# A minibinder for an Actinomycetospora polyketide cyclase/dehydrase

The target is a polyketide cyclase/dehydrase from Actinomycetospora.

Target sequence: MTRGQRGARIVPVTQTRFVATTIRRDWREVYAYAADPRHLVAWASGLAEARVSEDPDRPGTWLADSPMGRVEVVFAPPNDLGVLDHTVRLPDGVEVPNPLRVVPLGDGAEVVFHVRHRDGTSDEEFAADADHVARDLEALRRTLESG

Starting binder: MKKGRRTIIRIKLKGSGARKAYLSYDKEEDKYFLVLVFPNSFRVERITKEEAEILLDVFKPKEVEEEEL

Computed backbone of the complex, before any changes:
């Protein structure tokens, strides 16, 4: 139902790339750390300079005062399944989904991000997007393994 | 839109791969940032004043849009 909007392209996903890292920590510890929106400043580069607080009027919605202005972050409900999916909403209304999962891997964890290539995005733009995700996952790994 | 702590200018940064790009200036901390928005990620990179001036110079006559939050 979004067809026909000027400039808008609600387009099919033409490819998904799984970008992953492995972390030498128990997967429940990885989940607990990454599910806390206040920790995003430590590993999510888009929020590195942000101040993050929960919206008192909308429990579960987090507000980040960032160089881009005020953004909203909403995580999937707390769960035992390793689901870390969250959405960042920018002040201009753009939503940036972060489909993110943590799964057990031996005594540690594997964290997987689903990077989606949408029609209208060049292969170069898609590769750059995936590279940025990979850098964020590496920052998460370093943070959790530095102890 | 309330006058705020930051000045944010949309720029067109060709070759970056980003859908949208912005320069952001934090008046309170005197810090400059380049913001890149992709379909699956959102990046904030701290830059120097000199780098910000270069970006404005390169794109100012043609592609600079100024907004305040």
């Amino acid at each position: 139902m979004t067809r026909g909007q000027r400039g808008a392209r609600i387009v099919p996903v033409t490819q998904t790339r799984f970008v992953a890292t492995t972390i030498r920590r128990d997967w429940r510890e990885v989940y607990a750390y990454a599910a806390d929106p206040r920790h995003l400043v430590a590993w999510a580069s888009g929020l590195a300079e942000a101040r993050v607080s929960e919206d008192p009027d909308r429990p579960g919605t987090w507000l980040a005062d960032s160089p881009m202005g005020r953004v909203e972050v909403v995580f999937a409900p707390p769960n035992d399944l390793g689901v870390l999916d969250h959405t960042v909403r920018l002040p201009d209304g753009v939503e940036v989904p972060n489909p993110l999962r943590v799964v057990p891997l031996g005594d540690g964890a594997e964290v997987v991000f689903h990077v989606r290539h949408r029609d209208g995005t060049s292969d170069e733009e898609f590769a750059a997007d995936a590279d940025h995700v990979a850098r964020d996952l590496e920052a998460l790994r370093r943070t959790l393994e530095s102890g | 839109m309330k006058k705020g702590r930051r000045t944010i200018i949309r720029i067109k940064l060709k070759g970056s791969g980003a859908r949208k790009a912005y320069l952001s200036y934090d008046k309170e901390e005197d810090k400059y940032f380049l913001v890149l928005v992709f379909p699956n990620s959102f990046r904030v990179e701290r830059i120097t004043k000199e780098e910000a001036e270069i970006l404005l110079d390169v794109f100012k006559p043609k592609e600079v849009e100024e907004e305040e939050l």

All structures and outcomes here come from computation, and none has been measured experimentally.

## Phe33Tyr

Should the binder carry Phe33Tyr, its predicted affinity will hold about steady. On the third strand, either ring rests against the target's Glu49 and Pro67, and the added hydroxyl finds no partner. The starting design remains the running best.

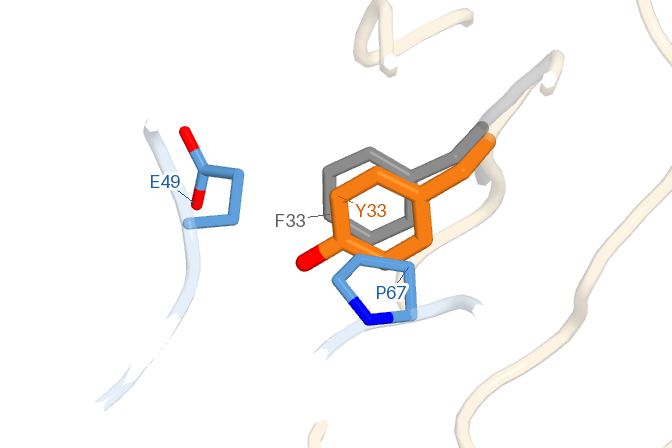
Phe33Tyr beside Glu49 and Pro67, with the old side chain gray, the new one orange and target residues blue. Throughout, dashed lines are the polar contacts of just the one model drawn; the text counts only contacts that most of the models share.

## Tyr22Lys + Ser24Asp

Binding-wise, the Tyr22Lys + Ser24Asp variant is predicted to be impaired. On the second strand, Tyr22 lies against the target's Met68 and hydrogen-bonds to Asp92, while Ser24 bonds to the Pro67 backbone. Charges may suit this partly nonpolar patch poorly, but the variant has no reliable pose to show it.

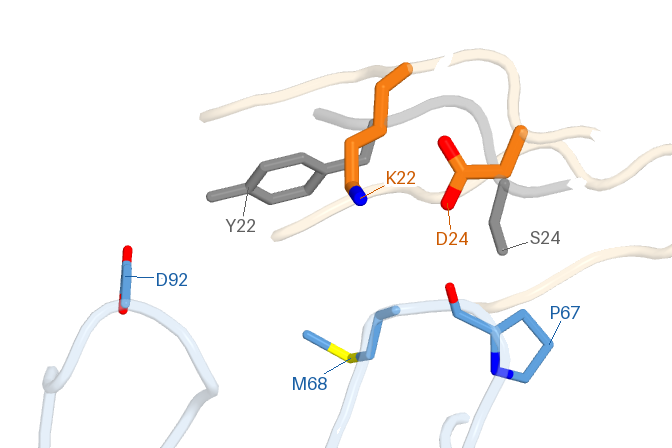
Tyr22Lys + Ser24Asp with the target's Pro67, Met68 and Asp92.

## Tyr22Phe

The Tyr22Phe variant is expected to bind about on par with the running best. The ring stays against the target's Met68 and gives up the hydrogen bond to Asp92, which therefore seems dispensable. Tyr22 is retained.

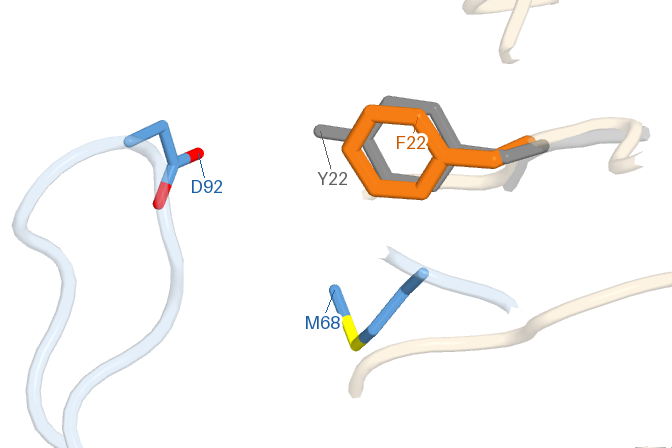
Tyr22Phe with the target's Met68 and Asp92.

## Asn40Lys + Val44Ile

The Asn40Lys + Val44Ile change is expected to hurt binding. The binder's loop residue Asn40 hydrogen-bonds to the target's Asp129 and Arg116 backbone, and Val44 sits against Gly46 and Pro67. Lysine probably cannot reproduce the short amide's bonds, though an uncertain pose and the second edit leave the cause open.

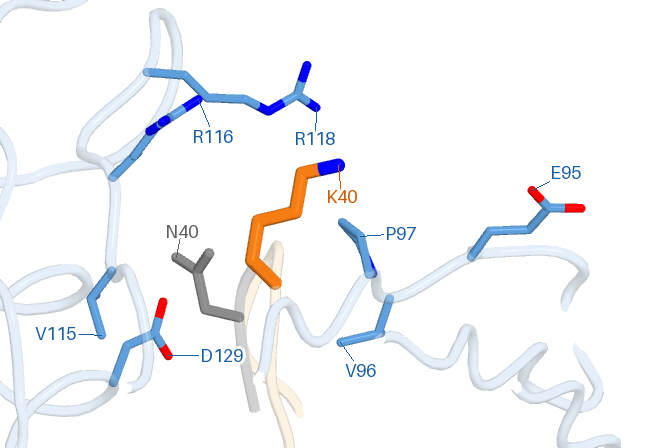
Asn40Lys among target residues including Val115, Arg116 and Asp129.

## Phe38Tyr + Leu69Ile

The computed effect of Phe38Tyr + Leu69Ile on binding is about null. The third-strand ring trades contact with the target's His132 for Ala128 while staying on Asp129. The binder's last residue only grazes the target's Met68 and Gly69 in either form. Neither edit is kept.

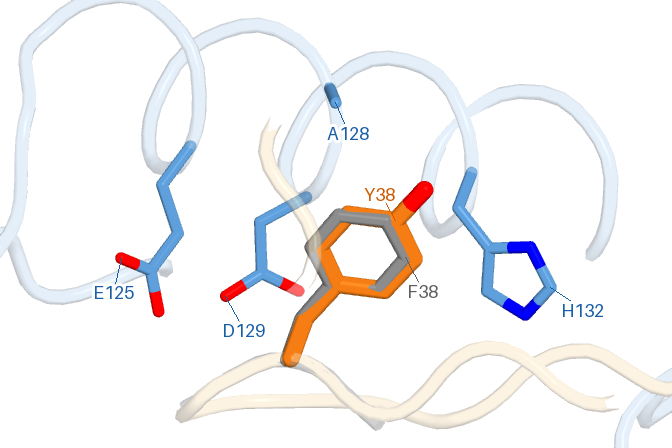
Phe38Tyr with the target's Glu125, Ala128, Asp129 and His132.

## Arg6Gln

When Arg6Gln is introduced, the modelled complex is about as tight as before. Arg6, in the binder's opening loop, forms a salt bridge with the target's Asp65 and bonds to the Ser66 backbone. Its charge may be inessential, but the glutamine variant cannot be placed with confidence. Arg6 stays.

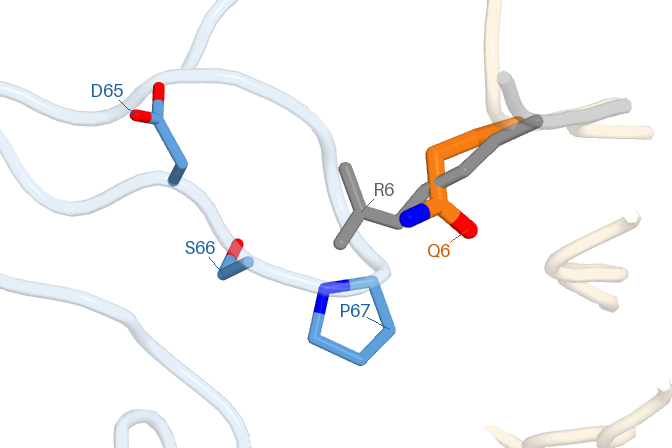
Arg6Gln with the target's Asp65, Ser66 and Pro67.

## Arg43His + Val44Thr

Should the binder carry Arg43His + Val44Thr, its predicted affinity will rise. On the fourth strand, His43 keeps arginine's contact with the target's His132, removes a positive charge near Arg135 and hydrogen-bonds to Ser45. Thr44 preserves valine's packing and adds hydrogen bonds to the backbones of the target's Ser45 and Gly46. Either less repulsion or better bonding could account for the gain. The pair becomes the running best.

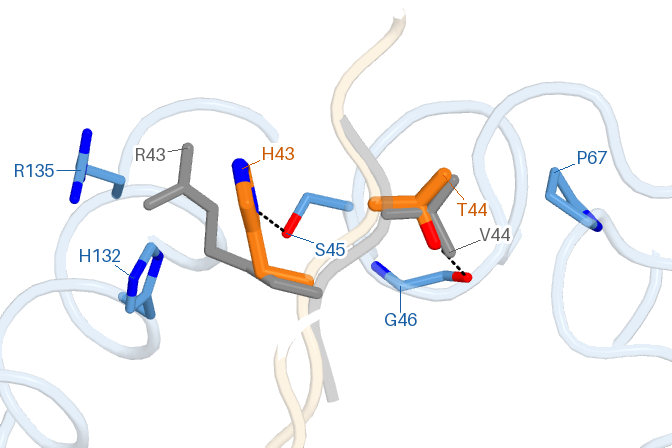
Arg43His + Val44Thr with the target's Ser45, Gly46, Pro67, His132 and Arg135.

## Phe42Ala

Binding-wise, the Phe42Ala variant is modelled as improved. The fourth-strand ring reaches the target's Leu47, Val88 and Leu90, and alanine gives up that packing. It keeps the backbone bond to Gly46 and adds one to Ser45, while the binder's Ser41 gains a bond to the target's Asp129 backbone. A small side chain may let this strand settle closer, outweighing the lost nonpolar contact. Ala42 is carried forward.

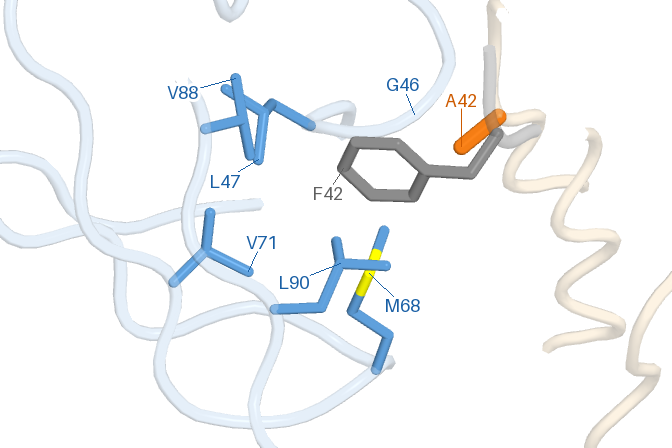
Phe42Ala among target residues including Gly46, Leu47, Val88 and Leu90.

## Glu28Phe + Phe33Tyr

The Glu28Phe + Phe33Tyr variant is predicted to bind more strongly than the running best. The binder's loop position 28 loses its salt bridge to the target's Arg51, and phenylalanine makes no lasting contact. Tyr33 now hydrogen-bonds to the target's Glu49, and the binder's Gly4 and Arg6 gain bonds to Arg51 and Glu49, respectively. Since Phe33Tyr alone is modelled as neutral in the starting design, the gain may depend on its partner edit or the altered fourth strand. Both edits are kept.

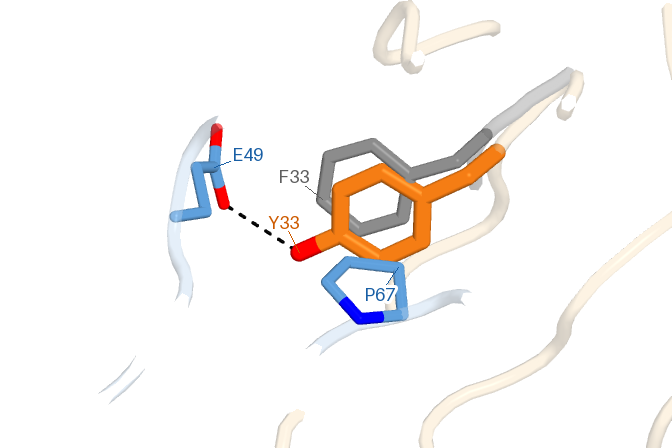
Phe33Tyr with the target's Glu49 and Pro67.

## Ser41Arg + Leu69Asn

The Ser41Arg + Leu69Asn change is predicted to hurt binding badly. Ser41 hydrogen-bonds to both the side chain and backbone of the target's Asp129. Arginine substitutes a salt bridge and reaches Asn98, Phe113 and Val133, but the pose shifts, suggesting that it is too bulky. The binder's Asn69 also loses most of leucine's packing on the target's Asp65, Gly69 and Arg70, so either edit could be responsible.

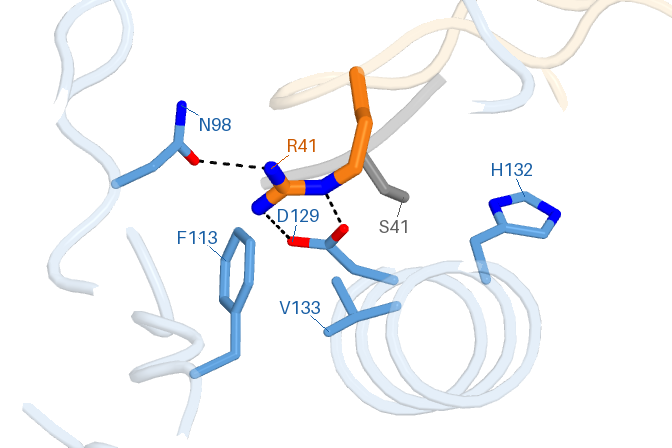
Ser41Arg with the target's Asn98, Phe113, Asp129, His132 and Val133.

## Asp57Lys + Lys60Pro

The expected effect of Asp57Lys + Lys60Pro on binding is unfavorable. These positions, in the binder's helix and the following loop, make no stable target contact before or after. The binder's Gly4 and Arg6 lose their bonds to the target's Arg51 and Glu49, but local contacts do not explain why.

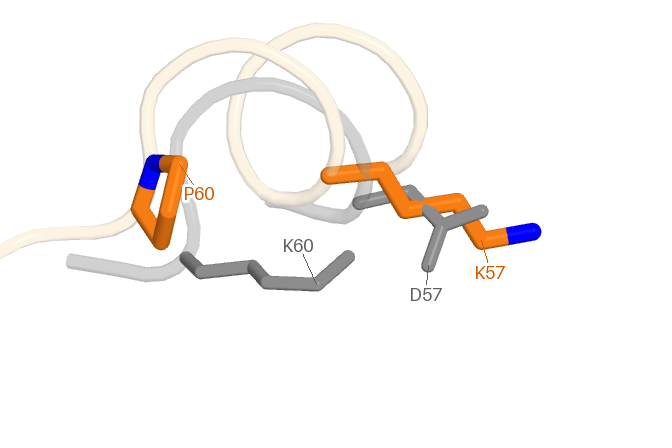
Asp57Lys + Lys60Pro, with no target residue near enough to draw.

## Tyr33His + Ala42Thr

When Tyr33His + Ala42Thr is introduced, the predicted complex is much weaker. His33 still hydrogen-bonds to the target's Glu49 but no longer packs against it. Thr42 reaches the target's Met68 and Val96, while the bonds to Ser45 and the Asp129 backbone gained with alanine disappear. This fits a preference for a small residue at 42, although the histidine may share the cost.

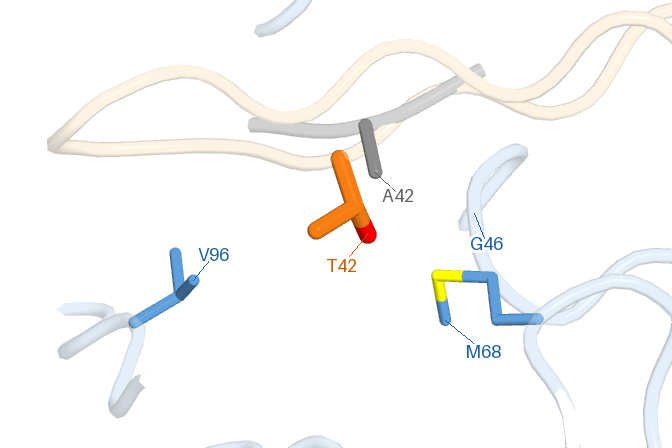
Ala42Thr with the target's Gly46, Met68 and Val96.

## Ala21Gly

Should the binder carry Ala21Gly, its predicted affinity will fall. Neither residue steadily touches the target, yet the binder's Ile8 leaves the target's Pro67 and Gly4 loses its bond to Arg51. Glycine forms sheets poorly and may loosen the second strand, which supports the binding face.

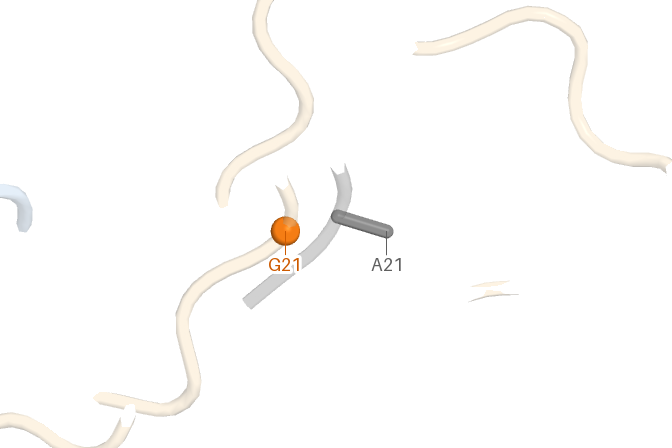
Ala21Gly, with no target residue near enough to draw.

## Glu29Asp + Phe38Ile

Binding-wise, the Glu29Asp + Phe38Ile variant is computed to be severely impaired. The binder's loop residue Glu29 pairs with the target's Arg51, and Phe38 covers Ala128, Asp129 and His132 on a target helix. Aspartate has less reach and isoleucine lacks a flat face, but without a trustworthy pose both explanations are tentative.

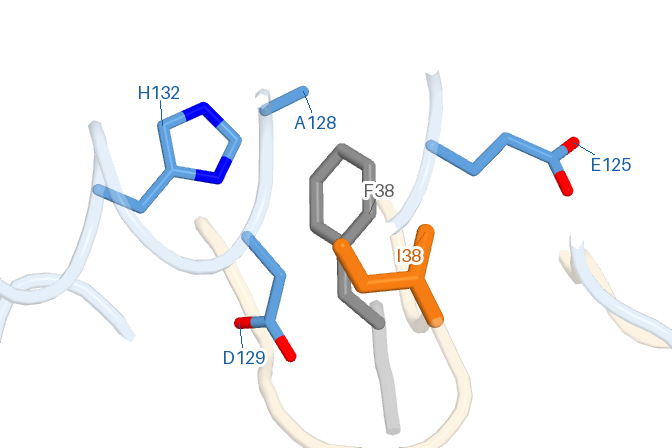
Phe38Ile with the target's Glu125, Ala128, Asp129 and His132.

## Ser16Val + Phe28Gln

The Ser16Val + Phe28Gln variant is expected to show stronger binding than the running best. Neither loop position holds a target contact before or after. Elsewhere, the binder's Arg19 backbone gains a hydrogen bond to the target's Glu125, which Phe38 now also touches. The benefit appears indirect and cannot be assigned to one edit. Both are carried forward.

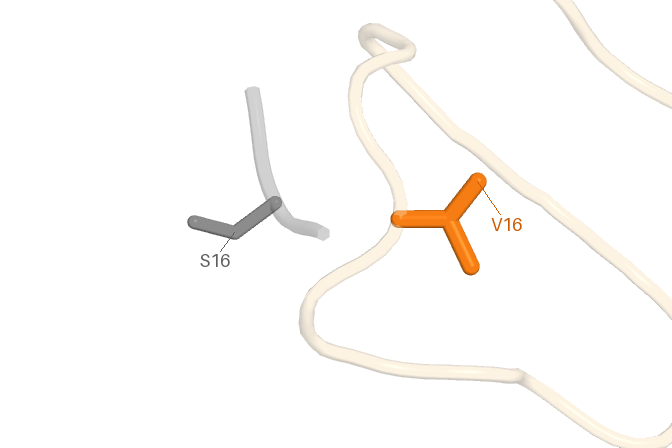
Ser16Val, with the old binder laid onto the new pose and no target residue near enough to draw.

## Phe38Gly + Leu69Val

The Phe38Gly + Leu69Val change is expected to hurt binding greatly. Glycine abandons the ring's broad contact with the target helix and only brushes Asp129, and the binder's Ser41 loses its bond to that residue's backbone. Val69 keeps the same target partners as leucine, making the missing ring the likelier cause.

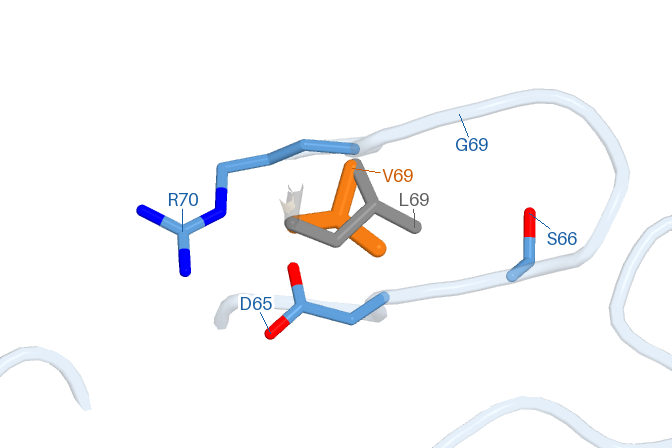
Leu69Val with the target's Asp65, Ser66, Gly69 and Arg70.

## Arg6Tyr + Tyr33Arg

The modelled effect of Arg6Tyr + Tyr33Arg on binding is strongly unfavorable. Tyr6 rests on the target's Ser66 and Pro67 but lacks arginine's bonds to the Glu49 and Asp65 backbones. Arg33 forms a salt bridge with the target's Glu49 in place of tyrosine's hydrogen bond and packing. The new charge pair apparently does not offset the losses, though the edits cannot be separated.

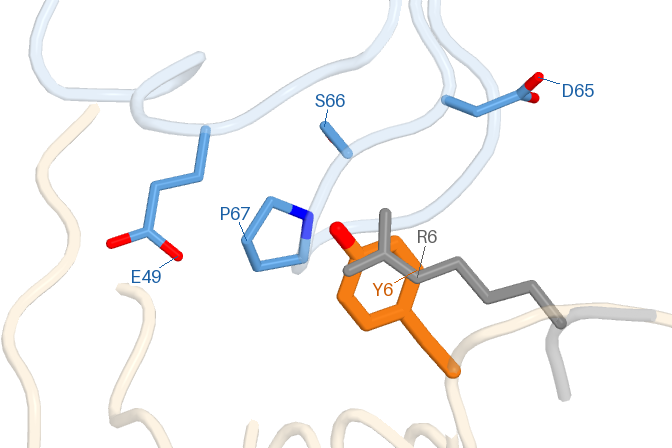
Arg6Tyr near the target's Glu49, Asp65, Ser66 and Pro67, with the old binder laid onto the new pose.

## The final design

The best design overall carries Ser16Val + Glu28Gln + Phe33Tyr + Phe42Ala + Arg43His + Val44Thr. It is predicted to bind far better than the start, with a confidently modelled interface.

Final binder: MKKGRRTIIRIKLKGVGARKAYLSYDKQEDKYYLVLVFPNSAHTERITKEEAEILLDVFKPKEVEEEEL

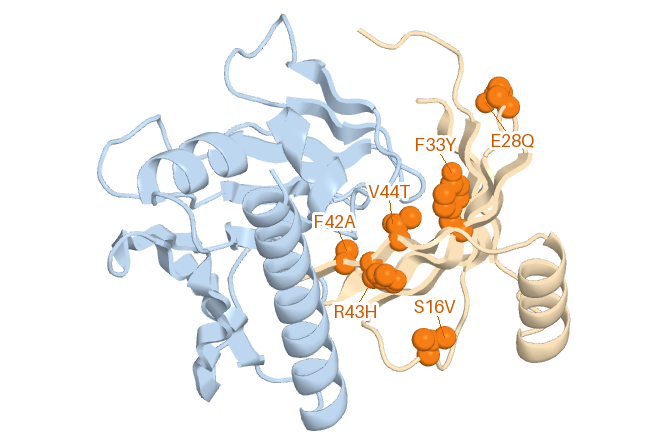
The whole final complex, with the target pale blue, the binder pale orange and side chains that differ from the start as orange spheres.

## What this target wants

The predictions favor a closely hydrogen-bonded stretch at binder positions 40 to 44. Short polar Asn40 and Ser41 engage the target's Asp129, while Ala42, His43 and Thr44 bond to its Ser45 and Gly46. The clearest single lesson is to keep position 42 small, even at the expense of nonpolar packing.

On either side, the predictions favor aromatic rings: phenylalanine, or possibly tyrosine, at binder position 38 against the target helix from Glu125 to His132, and tyrosine at 33 against the target's Glu49 and Pro67. The binder's Arg6 and Glu29 add polar contacts around the target's Glu49, Arg51 and Asp65, though neither is shown to be essential.

Mostly on the evidence of paired edits, the predictions disfavor long cations at binder positions 33, 40 and 41, charges at 22 and 24, and loss of the ring at 38. They also disfavor glycine at 21, where no steady contact is at stake. A new salt bridge is not enough to recommend an edit, since both variants that create one at the edited position are predicted to bind far worse.